Designing a nanobody against arsenate reductase

The target is arsenate reductase from Aliicoccus persicus: MVKIYGYKKCSTCMKAKKFLSENNKDVTFIDMVEDRLDKDTISDVIAQSGEDIDSFFNTRGKKFKELELKDKLPAMSDDEKLDVLASDGMLIKRPITVSRDAVVIGFNENTYRETFKL

The starting nanobody, numbered sequentially like the target: QVQLVESGGGSVQAGGSLRLSCAASGNTSILIAMGWFRQGPGKEREGVASINRKTGKTYYTDSVKGRFTISQDNAKNTIYLQMNSLKPEDTAMYFCAGLVRIGQTPDIIVIAYYWGRGTQVTVSS

The two are predicted to dock like this:
């Protein structure tokens, strides 16, 4: 089973879902914007990636800029950063695809083929 | 290219402690992080704790916060999991994972896993 964390109005997220479904993967799509993720779920995804929490912020997004997070993040604790990510799924990079053997942040067809052996 | 060997599993009574070890060998320089996952009877494998090898930052699943501590000895390419206040629900096969970033573009990050064979932890009431 493969989980995709995304947003149903995000075309890239829906391309990722369609691509994996069409290649016989059992996909669970989780809309993290409309069905806001709790802190524990976000923390688990970060832990599964081995990446730093800062890597998960959608720094090019409108909400990130409106909250002026570029200047604020360096002074925040990881718990404070989790609170911010949990406050609005638009702040989280998308899509995030999690399988047993891989985590992928972003979408590219060739990368998905190589990563998921399609 | 990377081999992971767990040790330290066993049986304990509830409230007890165990310390797991995982030694990495081979091309360990490619590892960005290491961590522990577990799989209980009839359950999916779940993340427990991870540690970034360069920064030492740790992440824990909520059910083990305050009870489990992950640490590393980079000179020995080894991570540890100190498990205190163990509960029957902690009973599982515990797997060491080595994480490698293999994505090469600025817009996509790919993390792949190397897995150990696992070590059994059994907590009796």
């Amino acid at each position: 089973m493969v989980k995709i964390y995304g947003y149903k109005k995000c075309s890239t997220c829906m391309k990722a879902k369609k691509f994996l479904s069409e290649n016989n993967k059992d996909v669970t799509f989780i809309d993290m914007v409309e069905d806001r993720l709790d802190k524990d779920t976000i923390s688990d995804v970060i832990a599964q990636s081995g990446e730093d929490i800062d890597s998960f912020f959608n720094t090019r997004g409108k909400k990130f800029k409106e909250l002026e997070l570029k200047d604020k993040l360096p002074a925040m604790s990881d718990d404070e950063k989790l609170d911010v990510l949990a406050s609005d799924g638009m702040l989280i990079k998308r899509p995030i695809t999690v399988s047993r053997d891989a985590v992928v942040i972003g979408f590219n067809e060739n990368t998905y083929r190589e990563t998921f052996k399609l | 290219q990377v081999q992971l060997v767990e040790s330290g599993g066993g049986s304990v009574q509830a409230g007890g402690s165990l310390r797991l070890s995982c030694a990495a060998s081979g091309n360990t320089s490619i590892l960005i992080a290491m961590g522990w996952f577990r799989q209980g009877p009839g359950k999916e494998r779940e993340g427990v704790a991870s540690i970034n090898r360069k920064t030492g930052k740790t992440y824990y699943t909520d059910s083990v916060k305050g009870r489990f501590t992950i640490s590393q000895d980079n000179a020995k390419n080894t991570i540890y999991l100190q498990m205190n206040s163990l509960k029957p629900e902690d009973t599982a096969m515990y797997f060491c994972a080595g994480l490698v970033r293999i994505g090469q573009t600025p817009d996509i990050i790919v993390i792949a896993y190397y897995w150990g064979r696992g070590t059994q932890v059994t907590v009796s009431s």

All structures and outcomes here are predicted by a model, and none is measured in an experiment.

What does p.Ile32Phe do in the binder's CDR1 loop? Computed binding goes up, and this design becomes the current lead. Isoleucine rests against target Gly50, while phenylalanine also reaches Glu51. Glycine leaves its backbone exposed, which probably suits a flat ring. Contacts shift elsewhere too, including a new hydrogen bond from binder Tyr59 to target Asp52.

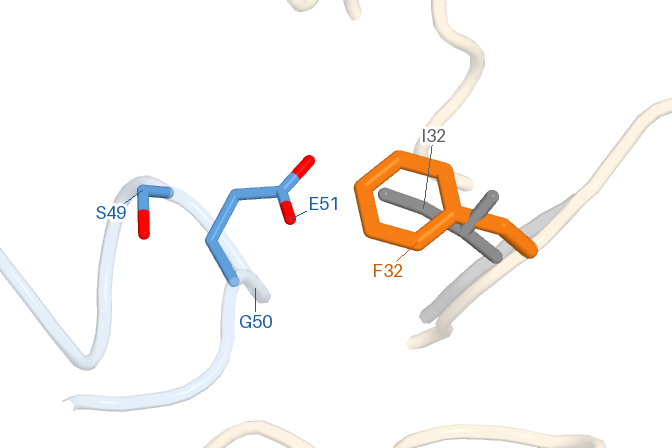
The p.Ile32Phe change, with the old side chain gray, the new one orange, and target Ser49, Gly50 and Glu51 blue. Each close-up shows one of several predicted models, with close polar atoms joined by dashes; a bond that most other predictions lack is treated as absent in the text.

How does p.Ser50Arg in CDR2 fare? It underperforms the current lead in silico. Arginine keeps serine's hydrogen bond to the backbone of target Ala47 and adds packing on Ala47 and Gly50. However, binder Phe37 and Tyr59 lose contact with target Gln48 and Ile46, respectively, suggesting that the extra bulk disturbs its neighbours.

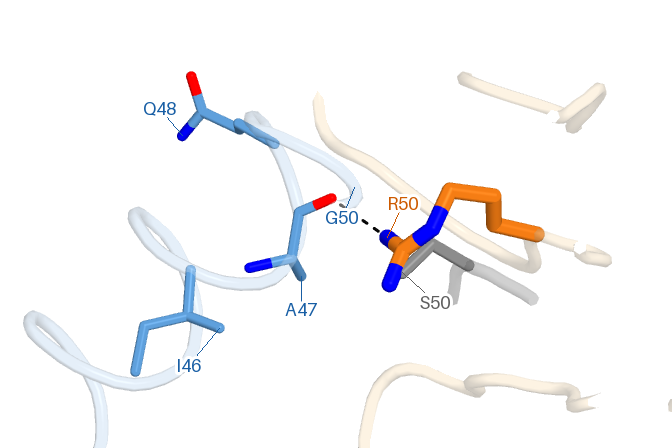
The p.Ser50Arg change beside target Ile46, Ala47, Gln48 and Gly50.

What about p.Phe32Gln, back in CDR1? This design is far inferior by the score. Glutamine forms a hydrogen bond with target Glu51 but gives up the ring's packing on Gly50 and Glu51, apparently a poor exchange.

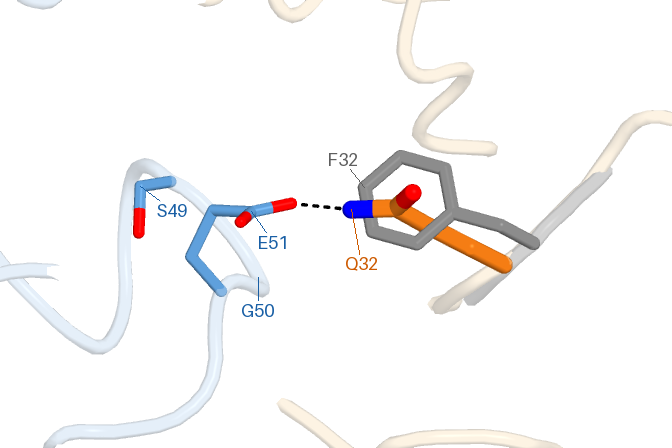
The p.Phe32Gln change with target Ser49, Gly50 and Glu51.

Does p.Lys57Arg in CDR2 make a difference? Computed binding is about level, so lysine stays. It already forms salt bridges with target Asp52 and Asp78. Arginine keeps both, adds another with Asp54 and leans on Asp52, but these extra contacts bring no clear benefit.

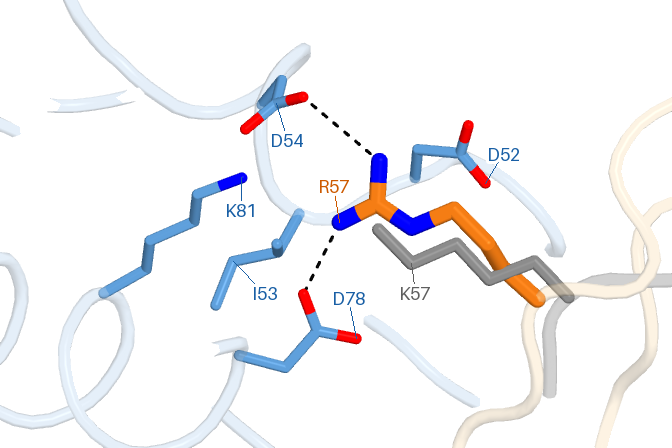
The p.Lys57Arg change among target Asp52, Asp54, Asp78 and Lys81.

What follows from p.Tyr59Gly, also in CDR2? The design roughly ties with the current lead in silico and is not kept. Tyrosine lies against target Ile46, Ala47, Asp52 and Ile53, with hydrogen bonds to the last two, whereas glycine only grazes Ala47. The contacts do not explain why so much can go at so little cost.

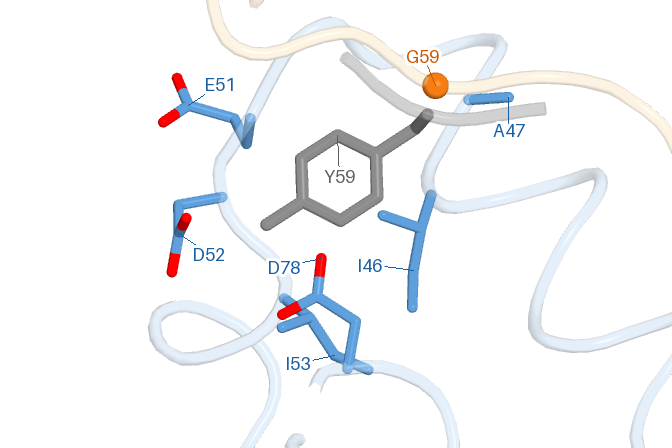
The p.Tyr59Gly change near target Ile46, Ala47, Asp52 and Ile53.

How does CDR3 respond to p.Tyr113Asp? Computed binding goes down sharply. Tyrosine makes a hydrogen bond to the backbone of target Gln48 and sits against Asp101 and Ala102. The new design cannot be placed reliably, so its contacts are unknown. Losing the ring and bringing a negative charge near target Asp101 are both plausible causes.

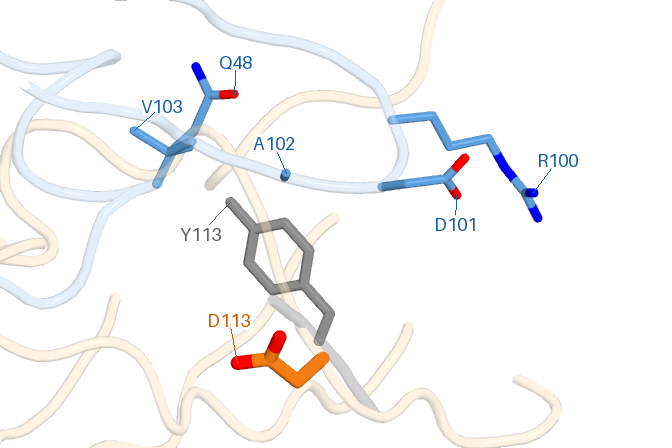
The p.Tyr113Asp change laid onto the earlier design's pose, with target Gln48, Asp101 and Ala102.

And p.Ile111Pro, in the same loop? It underperforms in silico by a wide margin. Isoleucine touches target Ser49, Glu51 and Val103, and its backbone forms a hydrogen bond with that of Val103, a strand residue. Proline keeps only the Ser49 contact. With no amide hydrogen and a constrained backbone, it is probably ill suited to pairing with a strand.

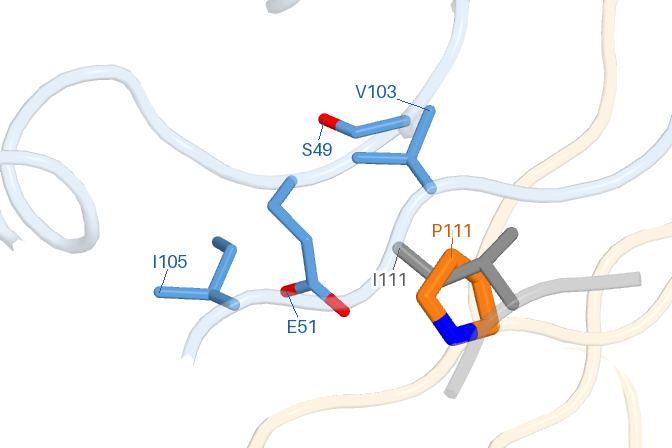
The p.Ile111Pro change with target Ser49, Glu51, Val103 and Ile105.

What does nearby p.Ile109Thr do? The design is comparable by the score, and the current lead stands. Both residues make the same backbone hydrogen bond with target Ile105. Threonine is branched like isoleucine and comfortable in strands, which may be enough here.

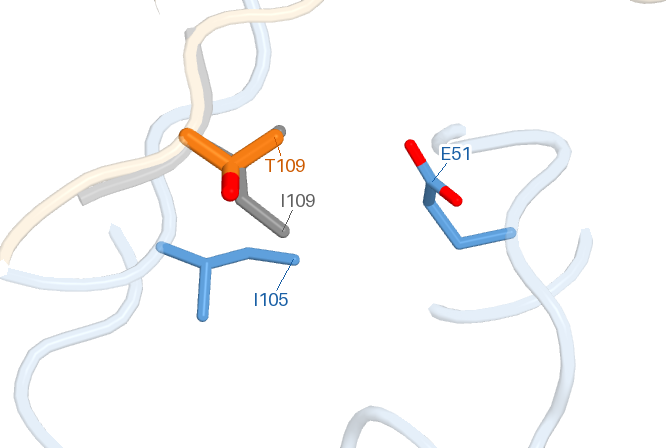
The p.Ile109Thr change beside target Glu51 and Ile105.

What happens with p.Arg101Ser in CDR3? Computed binding goes down. Arginine forms a salt bridge with target Glu51, which the short, neutral serine hardly reaches. The lost charge pairing is the likely cost.

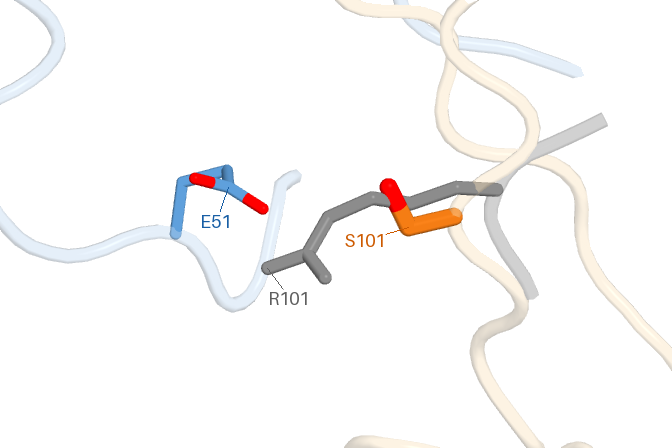
The p.Arg101Ser change next to target Glu51.

How does p.Phe32Arg compare with the current lead? By the score it is far inferior. A salt bridge with target Glu51 replaces the ring's packing on Gly50 and Glu51. As with glutamine, a polar link seems unable to stand in for a nonpolar surface covering this target loop.

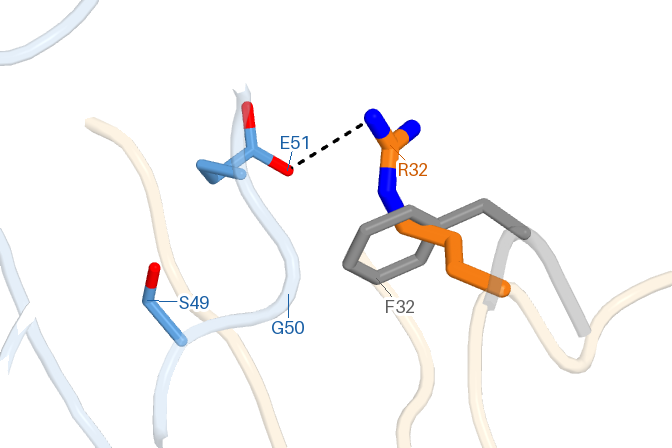
The p.Phe32Arg change with target Ser49, Gly50 and Glu51.

What about p.Ala33Asp, one position along? Computed binding goes down steeply. Alanine just brushes target Gly50, while aspartate finds no stable partner. The binder shifts, and its Phe32, Phe37 and Ser50 lose links to target Glu51, Gln48 and Ala47, respectively. There may be little room for a charged group here.

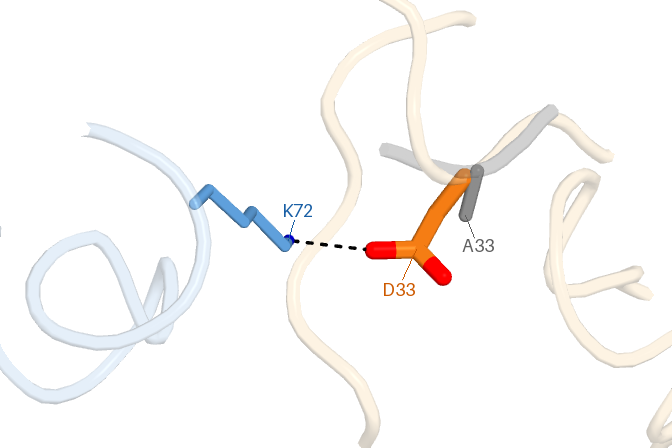
The p.Ala33Asp change with target Lys72, the old binder laid onto the new pose.

Where does p.Tyr59Trp leave the design? It about matches the current lead in silico, so tyrosine remains. Tryptophan gives up the hydrogen bonds to target Asp52 and Ile53, bonds to Ser43 instead, and extends its packing to Ser43, Asp78 and Leu82. The broader footprint brings no evident advantage.

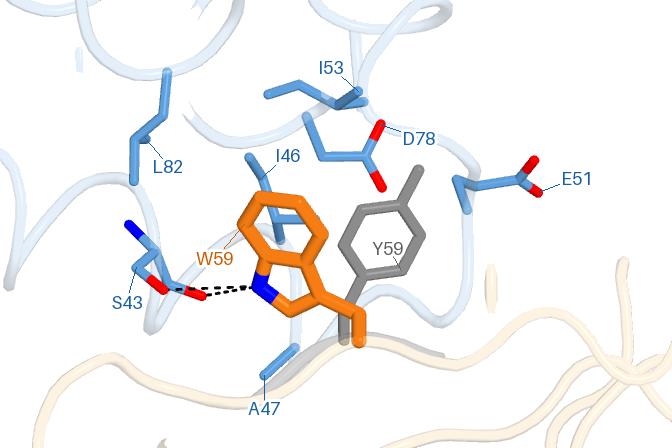
The p.Tyr59Trp change among target Ser43, Ile46, Ala47, Ile53, Asp78 and Leu82.

What is the effect of p.Leu99Lys in CDR3? Computed binding holds about steady, and the change is not carried forward. Leucine only skims target Gln48, Ser49 and Gly50. Lysine forms hydrogen bonds to the backbone of Ala47 and Gln48, but binder Ser50 loses its own bond to target Ala47, so gains and losses may cancel.

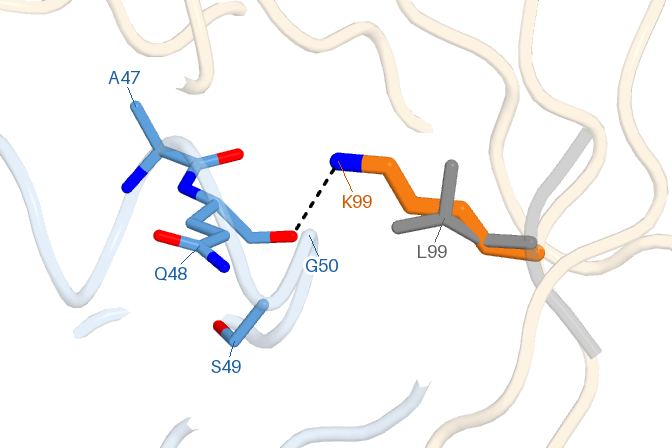
The p.Leu99Lys change beside target Ala47, Gln48, Ser49 and Gly50.

How does p.Tyr113Val turn out? It is inferior by the score. Valine still touches target Asp101 and gains a backbone hydrogen bond to it, but loses tyrosine's bond to Gln48 and contact with Ala102. The setback is milder than with aspartate, suggesting that tyrosine's reach matters and that a negative charge adds a further penalty.

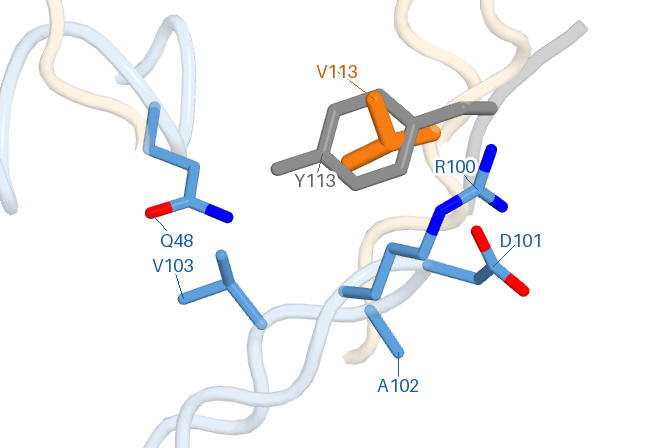
The p.Tyr113Val change with target Gln48, Asp101 and Ala102.

What comes of p.Leu99Phe? It outperforms the current lead in silico and takes its place. Where leucine makes glancing contact, phenylalanine settles against target Ser49 and Gly50. Binder Ala33 and Ser50 also gain packing on target Gly50 and Ala47, respectively. The ring probably fills this space better than leucine or lysine does.

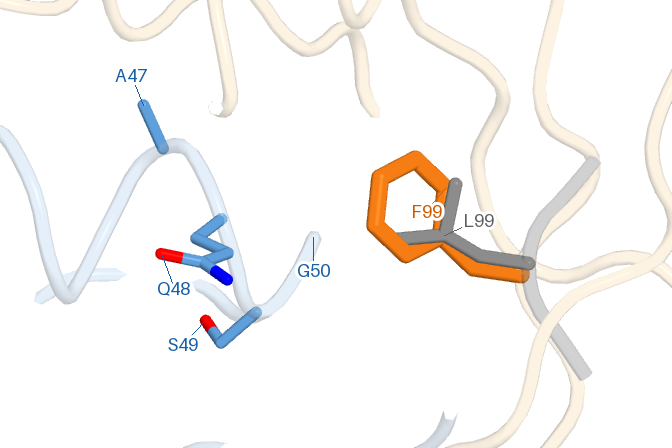
The p.Leu99Phe change beside target Ala47, Gln48, Ser49 and Gly50.

Does p.Lys57Ser alter the picture? The result is about even by the score, and lysine is retained. Serine loses the salt bridges to target Asp52 and Asp78, but also removes a positive charge near target Lys81. Meanwhile, binder Asn52 and Thr55 gain hydrogen bonds to target Asp52, which may compensate.

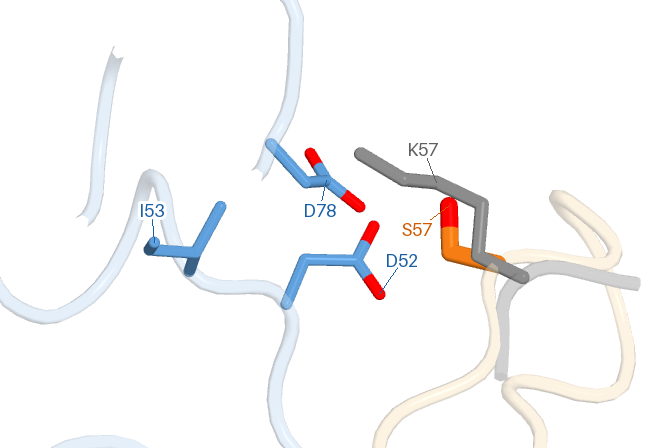
The p.Lys57Ser change near target Asp52, Ile53 and Asp78.

And what does p.Tyr59Phe do? Computed binding is essentially unchanged, leaving the current lead in place. Phenylalanine loses the hydrogen bonds to target Asp52 and Ile53 but lies against Ser43, Ile46, Ala47 and Ile53. Together with glycine and tryptophan, it suggests that those bonds are dispensable.

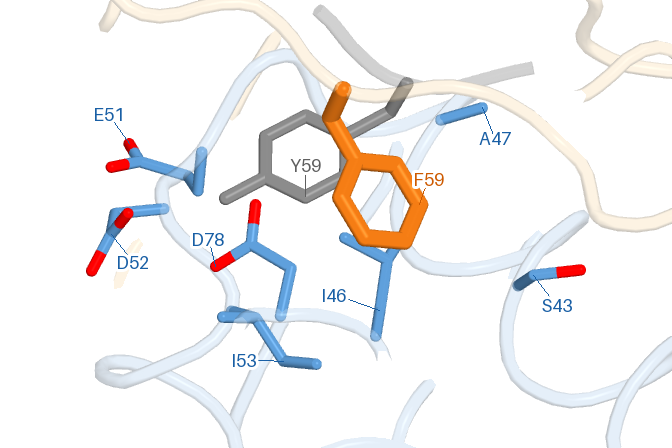
The p.Tyr59Phe change with target Ser43, Ile46, Ala47, Asp52 and Ile53.

The best design overall carries p.Ile32Phe/p.Leu99Phe. It is far superior to the starting nanobody by the score, and its interface is predicted with confidence.

Its sequence is: QVQLVESGGGSVQAGGSLRLSCAASGNTSILFAMGWFRQGPGKEREGVASINRKTGKTYYTDSVKGRFTISQDNAKNTIYLQMNSLKPEDTAMYFCAGFVRIGQTPDIIVIAYYWGRGTQVTVSS

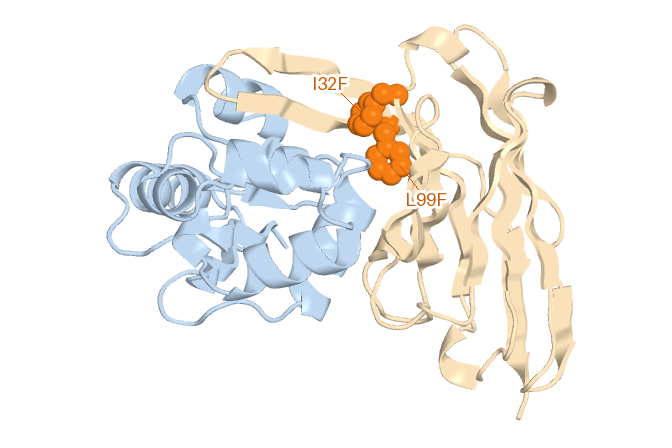
The whole complex, with the target pale blue, the binder pale orange and the p.Ile32Phe/p.Leu99Phe side chains as orange spheres.

Against this target, the predictions favor aromatic cover over its loop from Ser49 to Glu51, supplied by binder Phe32 and Phe99. They also favor a positive side chain at binder position 101 to pair with target Glu51, and tyrosine at 113 to span target Gln48, Asp101 and Ala102. CDR3 pairs with the target strand from Val103 to Ile105 through the backbones of binder Ile109 and Ile111, so residues that suit a strand appear to belong there. Binder Ile108 and Val110 add nonpolar packing alongside, though neither is tested by a change.

The predictions argue against polar or charged replacements for binder Phe32, aspartate at 33 or 113, a bulky arginine at 50, proline at 111, and short side chains at 101 or 113. Binder positions 57 and 59 accept every replacement tried, large or small, so extra contacts there need not mean stronger predicted binding.